# Editing a minibinder against a bacterial thioredoxin domain-containing protein

The target is a bacterial thioredoxin domain-containing protein: MKYDEAKDRLDGYRQQIMEIRGAMRKIQSEIEPQRINDYTFKTLEGEQNLSSLFDGKDDLFVIHNMGTSCPYCTLWADGYNGVYPHLANRAAFVVISPDAPQTQQKFAAERGWKFPMLSHQGSTFAQDMGYRSESGGWLPGISVFQRRNGEIFRVSDLSEGPGDDFCTVWHLFDLLPEGANGWQPRFNYH

The starting minibinder: SQERLEKEQRRVFDEAFALVAELKRKKRRGEVTEGDRRRLLAYLARLAELLEEYAKIAGPEDNREFKGFFLFAKNFIVHGYEKVFLSQ

Co-folded model of the target and the binder:
């Protein structure tokens, strides 16, 4: 296909994607929120309630992270870290995982992660939010909460997956003729 | 080689992930089959085989990463299996 013809067709598809995102925004604006209990999480400084994570904001993003063994979850979190000052200006943003607080602190320091991390050890939060399989495996995703009149509501959630919209590198690689070409994330590159 | 097994792991998972998405749609239409179940389980088995092969030739850090991807892939596929075949 000629370069300009291909570019025009791809621009057409990008416009269709924008239209679909608009339809999704409309549905999102009309969702009846789910009232959520004020779950407790562990940190090195002790327990913190879900309500305290809002930290003066009305909106809260919670990233369901599978833990330090997962290079994909690490890649997502690296990306969120890169834009964290922008995210934190608009809303509260935290990462929650099954790791113990000391493990989280060490790993976050090694990665240079600036967002808060909390442990859901001893909590049913991840399971109740749908981010644990029936056989006990942890699942990555995002839950979004709002605080309204002292109560907590989940306003949306979604599963994270390889190549999704929440990890920029995959979309950049799709601009290459070969795409990702079998590339997988690693913890470190040499 | 390690690179060959890494590429194969990614390819197998990508195919299994796409199959899970397809099977969720088929379940909504009442069209899932025993053949579909066998296909999905074969991907899980293949991932386990790749993990064993990789462990024979790779050092500790490479094994940590390969196993991390395996656990990620397994958890997603197992959860998909539960949603398609074990839930109402």

All structures and binding effects described here are predicted by computation rather than measured.

## Design 1: G68Y

Gly68, in the binder's third helix, only grazes target Ser69, Cys70 and Pro71. Tyrosine here brings a large predicted loss. The complex can no longer be modelled with confidence, perhaps because the ring has no room.

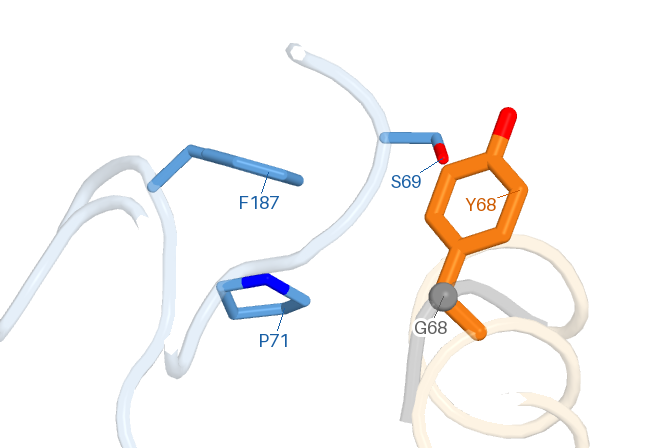
G68Y near target Ser69, Pro71 and Phe187, with the old side chain gray, the new one orange and target residues blue. Here and below, any dashes link polar atoms that lie close in one sampled model; only those that persist from model to model count as bonds in the text.

## Design 2: F69R

The binder's neighboring Phe69 rests against target Tyr72 and Gln184. With arginine, computed binding goes up sharply, and this becomes the running best. Arg69 keeps those contacts, adds target Pro71 and hydrogen-bonds to the Pro185 backbone. That bond, which phenylalanine's side chain cannot make, probably outweighs the like charge of nearby target Arg186.

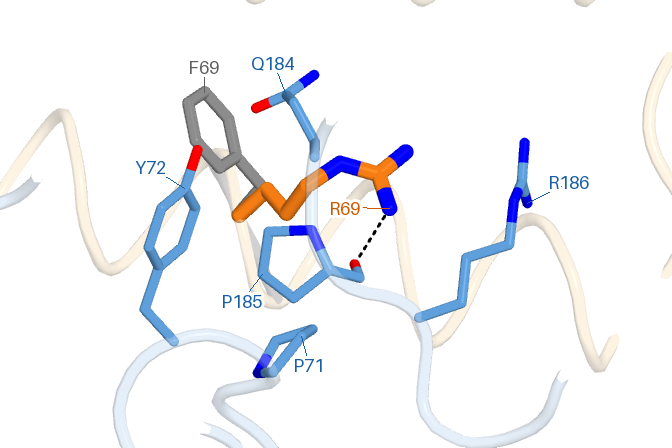
F69R with target Tyr72, Gln184, Pro185 and Arg186.

## Design 3: R69Y/N75Y

Tyrosines replace binder Arg69, bonded to target Pro185, and Asn75, which touches target Gly137 and hydrogen-bonds to the Trp138 backbone. The pair is computed to be unfavorable. Tyr69 preserves the Pro185 bond, while Tyr75 gains packing but loses the Trp138 bond. That may be the cost, though the edits are not tested separately.

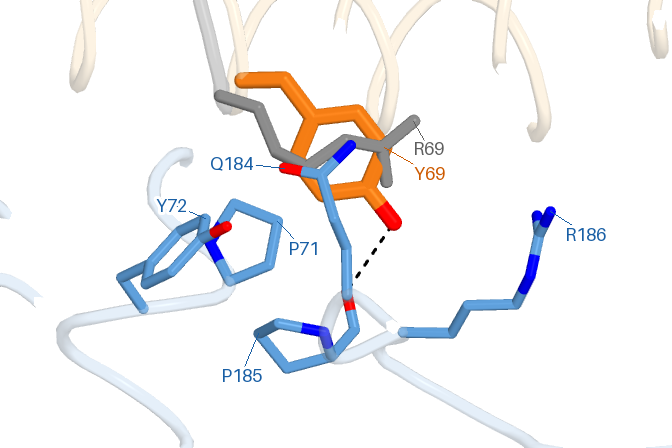
R69Y with target Pro71, Tyr72, Gln184 and Pro185.

## Design 4: E6L/E65R

Binder Glu6 (first helix) and Glu65 (third helix) form salt bridges with target Arg186, and Glu65 also hydrogen-bonds to the target's Phe187 backbone. This design is predicted to bind much more weakly. The bridges and that bond disappear: Leu6 merely brushes target Gln184, and Arg65 only leans on Phe187. Lost polar contacts and added positive charge near Arg186 could both contribute.

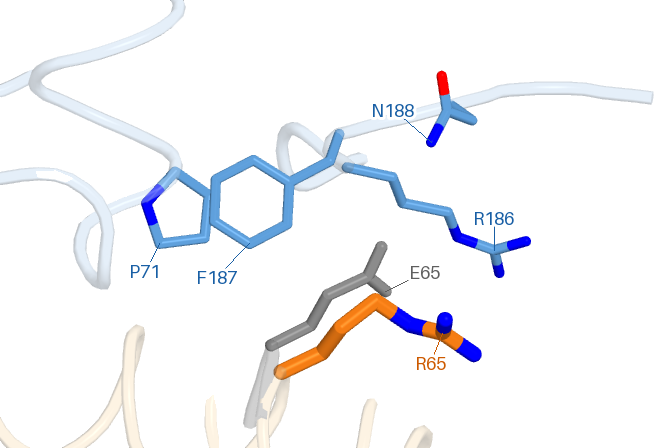
E65R beside target Arg186 and Phe187.

## Design 5: R10E

Arg10, in the binder's first helix, lies against target Gly182 and Gln184 and hydrogen-bonds to the Trp183 backbone. Reversing its charge is predicted to be harmless, though no gain. Glu10 retains the packing without the bond, suggesting that the bond is dispensable.

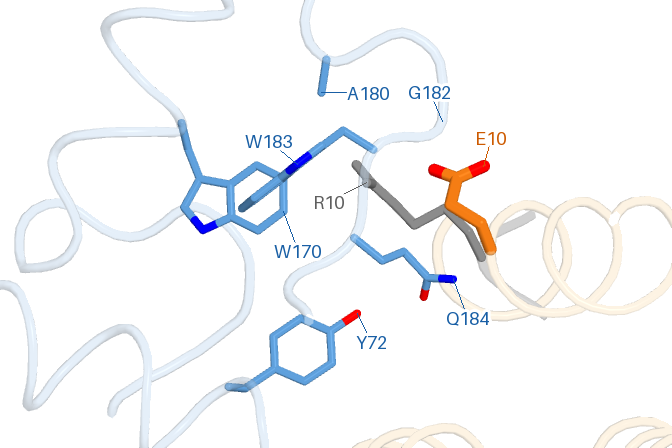
R10E near target Gly182, Trp183 and Gln184.

## Design 6: E82K

Glu82, in the binder's third helix, hydrogen-bonds to the backbone of target Glu134 and Ser135 and to the Ser135 side chain, despite Glu134's like charge. Computed binding goes down steeply with lysine. Lys82 forms a salt bridge with Glu134 but loses those hydrogen bonds. This loop seems to need a hydrogen-bond acceptor more than an opposite charge.

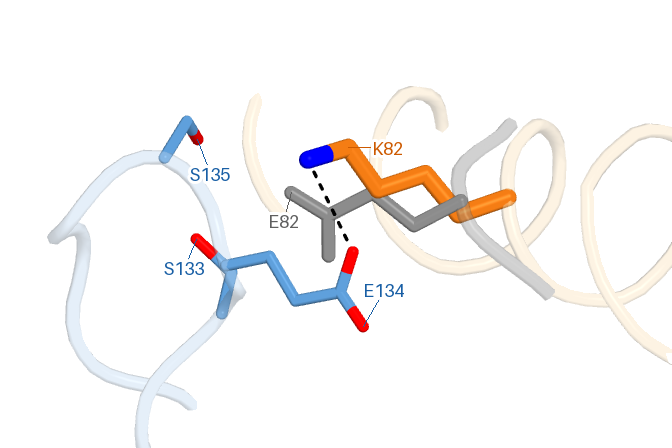
E82K beside target Ser133, Glu134 and Ser135.

## Design 7: G68M

Methionine replaces binder Gly68, which lightly touches target Ser69 and Pro71. The edit is predicted to be very harmful. Met68 contacts target Ser69 and Phe187, but binder Arg64 leaves Phe187 and binder Arg69 loses its Pro185 bond. As with tyrosine, bulk here probably keeps the helix from seating closely.

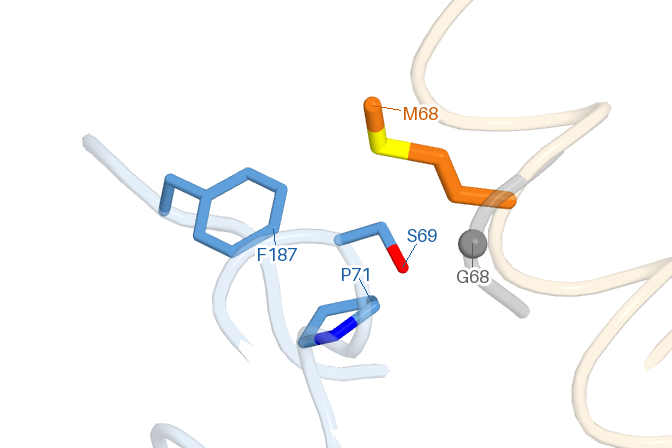
G68M with target Ser69, Pro71 and Phe187.

## Design 8: E65D

Binder Glu65 lies against target Arg186 and Phe187, pairing with the former's charge and bonding to the latter's backbone. Shortening it gives a predicted gain, and E65D joins F69R in the running best. Asp65 keeps both polar interactions, while binder Glu61 now bonds to target His190 and binder Leu71 meets target Met66. The shorter acid may let the helix settle more favorably.

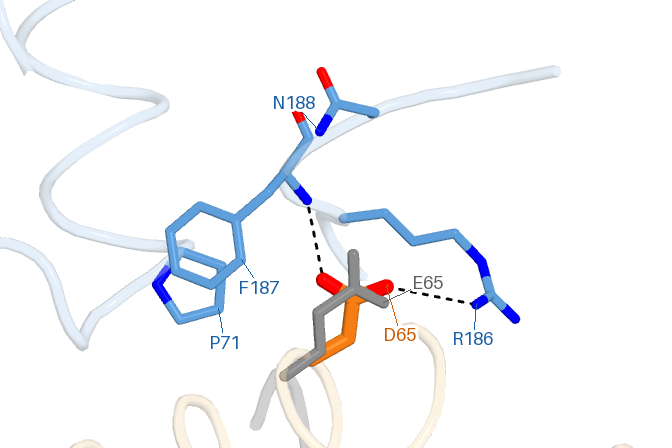
E65D beside target Arg186 and Phe187.

## Design 9: H79S

His79, in the binder's third helix, contacts target Ser133 and Leu139. Serine leaves computed binding about level. Ser79 still reaches Leu139, so the ring appears unnecessary.

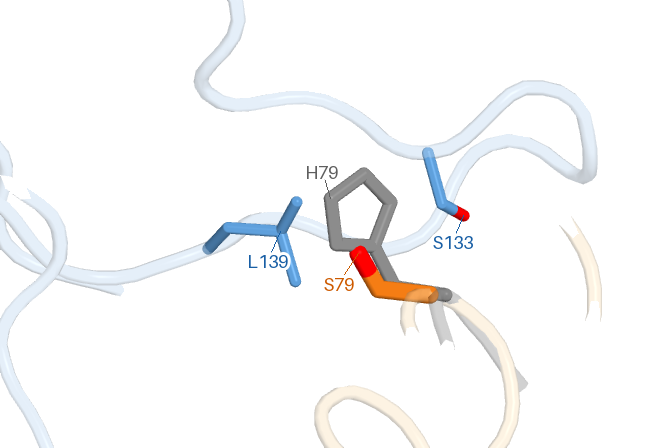
H79S with target Ser133 and Leu139.

## Design 10: R10S/F13M

In the binder's first helix, Arg10 bonds to the target's Trp183 backbone and Phe13 rests on target Pro162. Together the edits are predicted to be helpful, and both enter the running best. Ser10 bonds to the target's Gly182 backbone, and Met13 meets target Tyr72. Binder Phe17 takes up Pro162, and binder Arg64 bonds to the target's Thr68 backbone. Slimmer side chains may improve the fit, but neither edit can be credited alone.

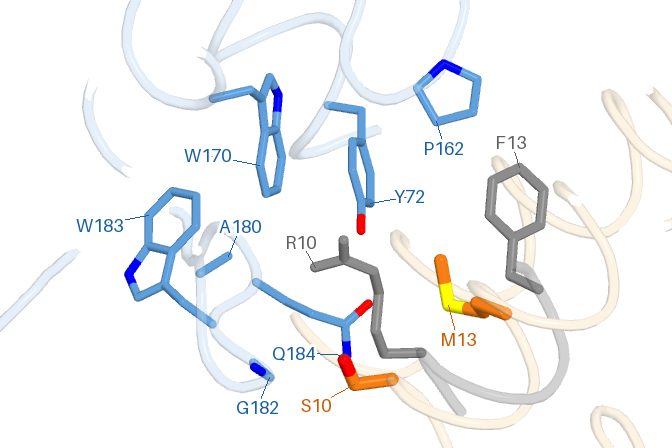
R10S/F13M with target Tyr72, Pro162, Gly182 and Trp183.

## Design 11: E61D

Glu61, in the binder's third helix, touches and hydrogen-bonds to target His190. Aspartate is computed to be neutral. Asp61 has no lasting target contact, which suggests that the His190 interaction adds little.

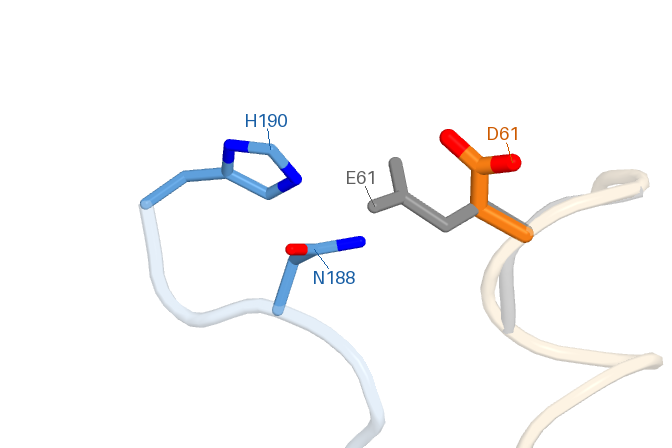
E61D near target Asn188 and His190.

## Design 12: E6Q

Binder Glu6 forms a salt bridge with target Arg186. Removing its charge brings neither a predicted gain nor a loss. Gln6 hydrogen-bonds to the same arginine, apparently an adequate substitute.

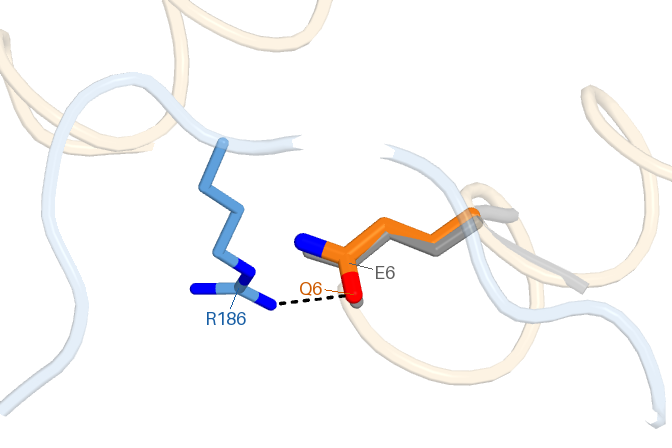
E6Q beside target Arg186.

## Design 13: E6L/F17L

Leucines replace the binder's first-helix Glu6, paired with target Arg186, and Phe17, which sits on target Pro162. The design is predicted to bind more weakly. Leu17 still contacts Pro162, whereas Leu6 abandons Arg186 and only skims target Gln184. Losing that polar partnership is a plausible cause, although the smaller residue at position 17 may share the blame.

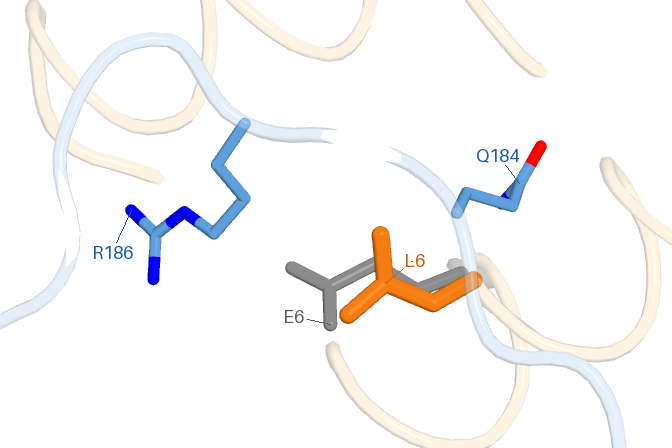
E6L near target Gln184 and Arg186.

## Design 14: D62P

Asp62, in the binder's third helix, also forms a salt bridge with target Arg186. Computed binding hardly moves with proline. Pro62 makes no stable contact and binder Asp65 loses its bridge too, so Arg186 seems not to need every surrounding acid.

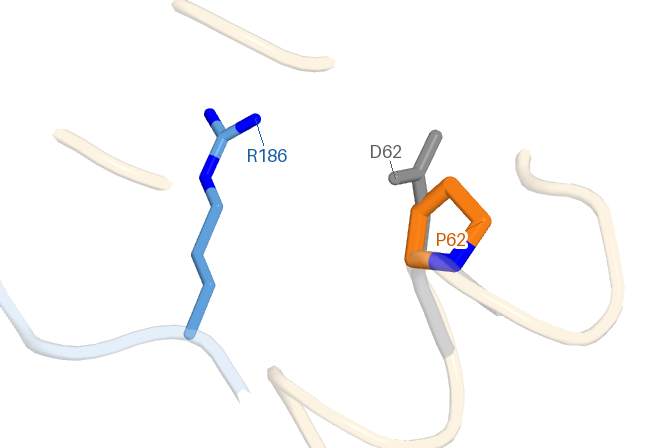
D62P near target Arg186.

## Design 15: F72V/F76L

In the binder's third helix, Phe72 nestles among target Cys70, Tyr72, Trp76 and Pro162, and Phe76 also touches Pro162. Shrinking both is computed to make little difference. Val72 contacts target Met66, Cys70 and Tyr72, and Leu76 finds target Pro140. This hydrophobic patch appears to accept alternative nonpolar shapes.

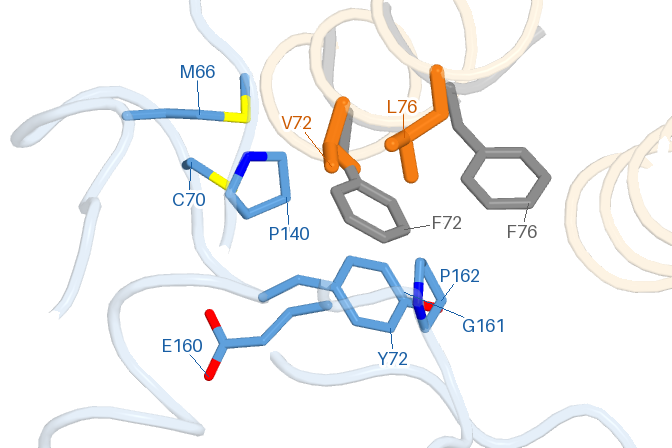
F72V/F76L with target Met66, Cys70, Tyr72, Pro140 and Pro162.

## Design 16: R69Q

Binder Arg69 contacts target Tyr72 and Gln184 and bonds to the Pro185 backbone. The glutamine version is predicted to bind about as tightly. Gln69 preserves these interactions, supporting the idea that hydrogen bonding matters more here than charge.

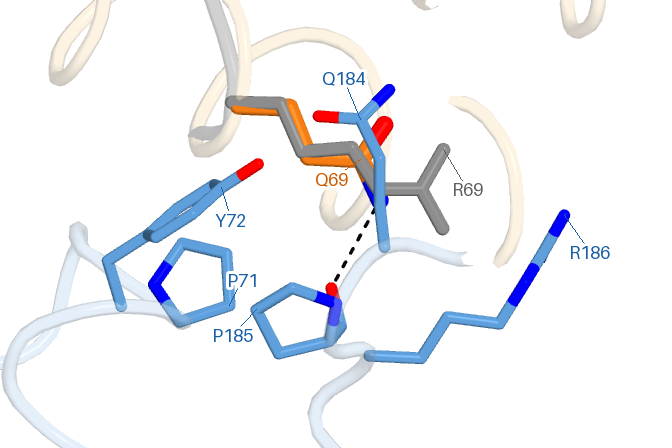
R69Q with target Tyr72, Gln184 and Pro185.

## Design 17: S10A/L71R

Binder Ser10 bonds to the target's Gly182 backbone, and third-helix Leu71 touches target Met66. Editing both leaves computed binding essentially unchanged. Ala10 keeps its packing without the bond, and Arg71 trades Met66 for a hydrogen bond to target Ser69. The lost contacts may be minor, or the changes may offset each other.

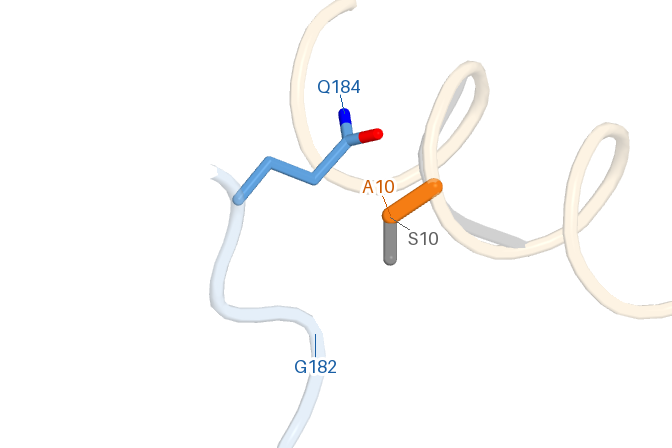
S10A beside target Gly182 and Gln184.

## Design 18: K7E

Lys7, in the binder's first helix, has no persistent target contact. Glutamate is predicted to be neutral. Glu7 does not engage the target either, which probably explains the indifference.

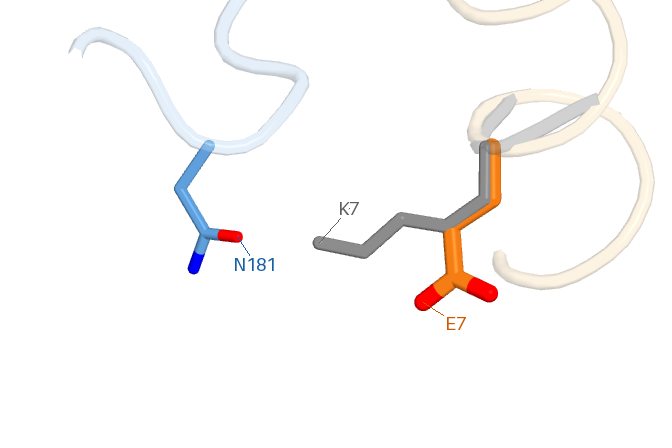
K7E near target Asn181.

## The overall best: R10S/F13M/E65D/F69R

Design 10 remains the running best and is predicted to bind far more tightly than the start, with a confidently modelled interface.

Its sequence: SQERLEKEQSRVMDEAFALVAELKRKKRRGEVTEGDRRRLLAYLARLAELLEEYAKIAGPEDNRDFKGRFLFAKNFIVHGYEKVFLSQ

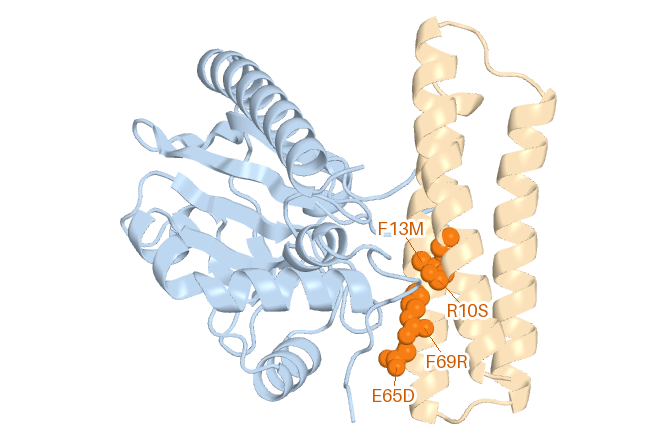
The final complex, with the target pale blue, the binder pale orange and the R10S/F13M/E65D/F69R side chains as orange spheres.

## What this target wants from a binder

The predictions favor third-helix side chains that hydrogen-bond to the backbone of the target's loops. Binder position 69 suits a donor, arginine or glutamine, for target Pro185. Position 65 suits a short acid beside target Arg186 and Phe187, and position 82 an acceptor such as glutamate for target Glu134 and Ser135. Binder Asn75, bonded to target Trp138, also seems worth keeping, on less direct evidence.

In the binder's first helix, the predictions favor a small residue at position 10 combined with methionine at 13, and a polar partner for target Arg186 at position 6. Binder positions 72 and 76 supply nonpolar packing but need not be aromatic.

The clearest things to avoid are bulk at binder position 68, phenylalanine at 69 and lysine at 82. Leucine at 6 and arginine at 65 are suspect, though seen only in paired edits. Against this target, a new salt bridge can be a poor trade in computed binding when it costs hydrogen bonds to a loop's backbone.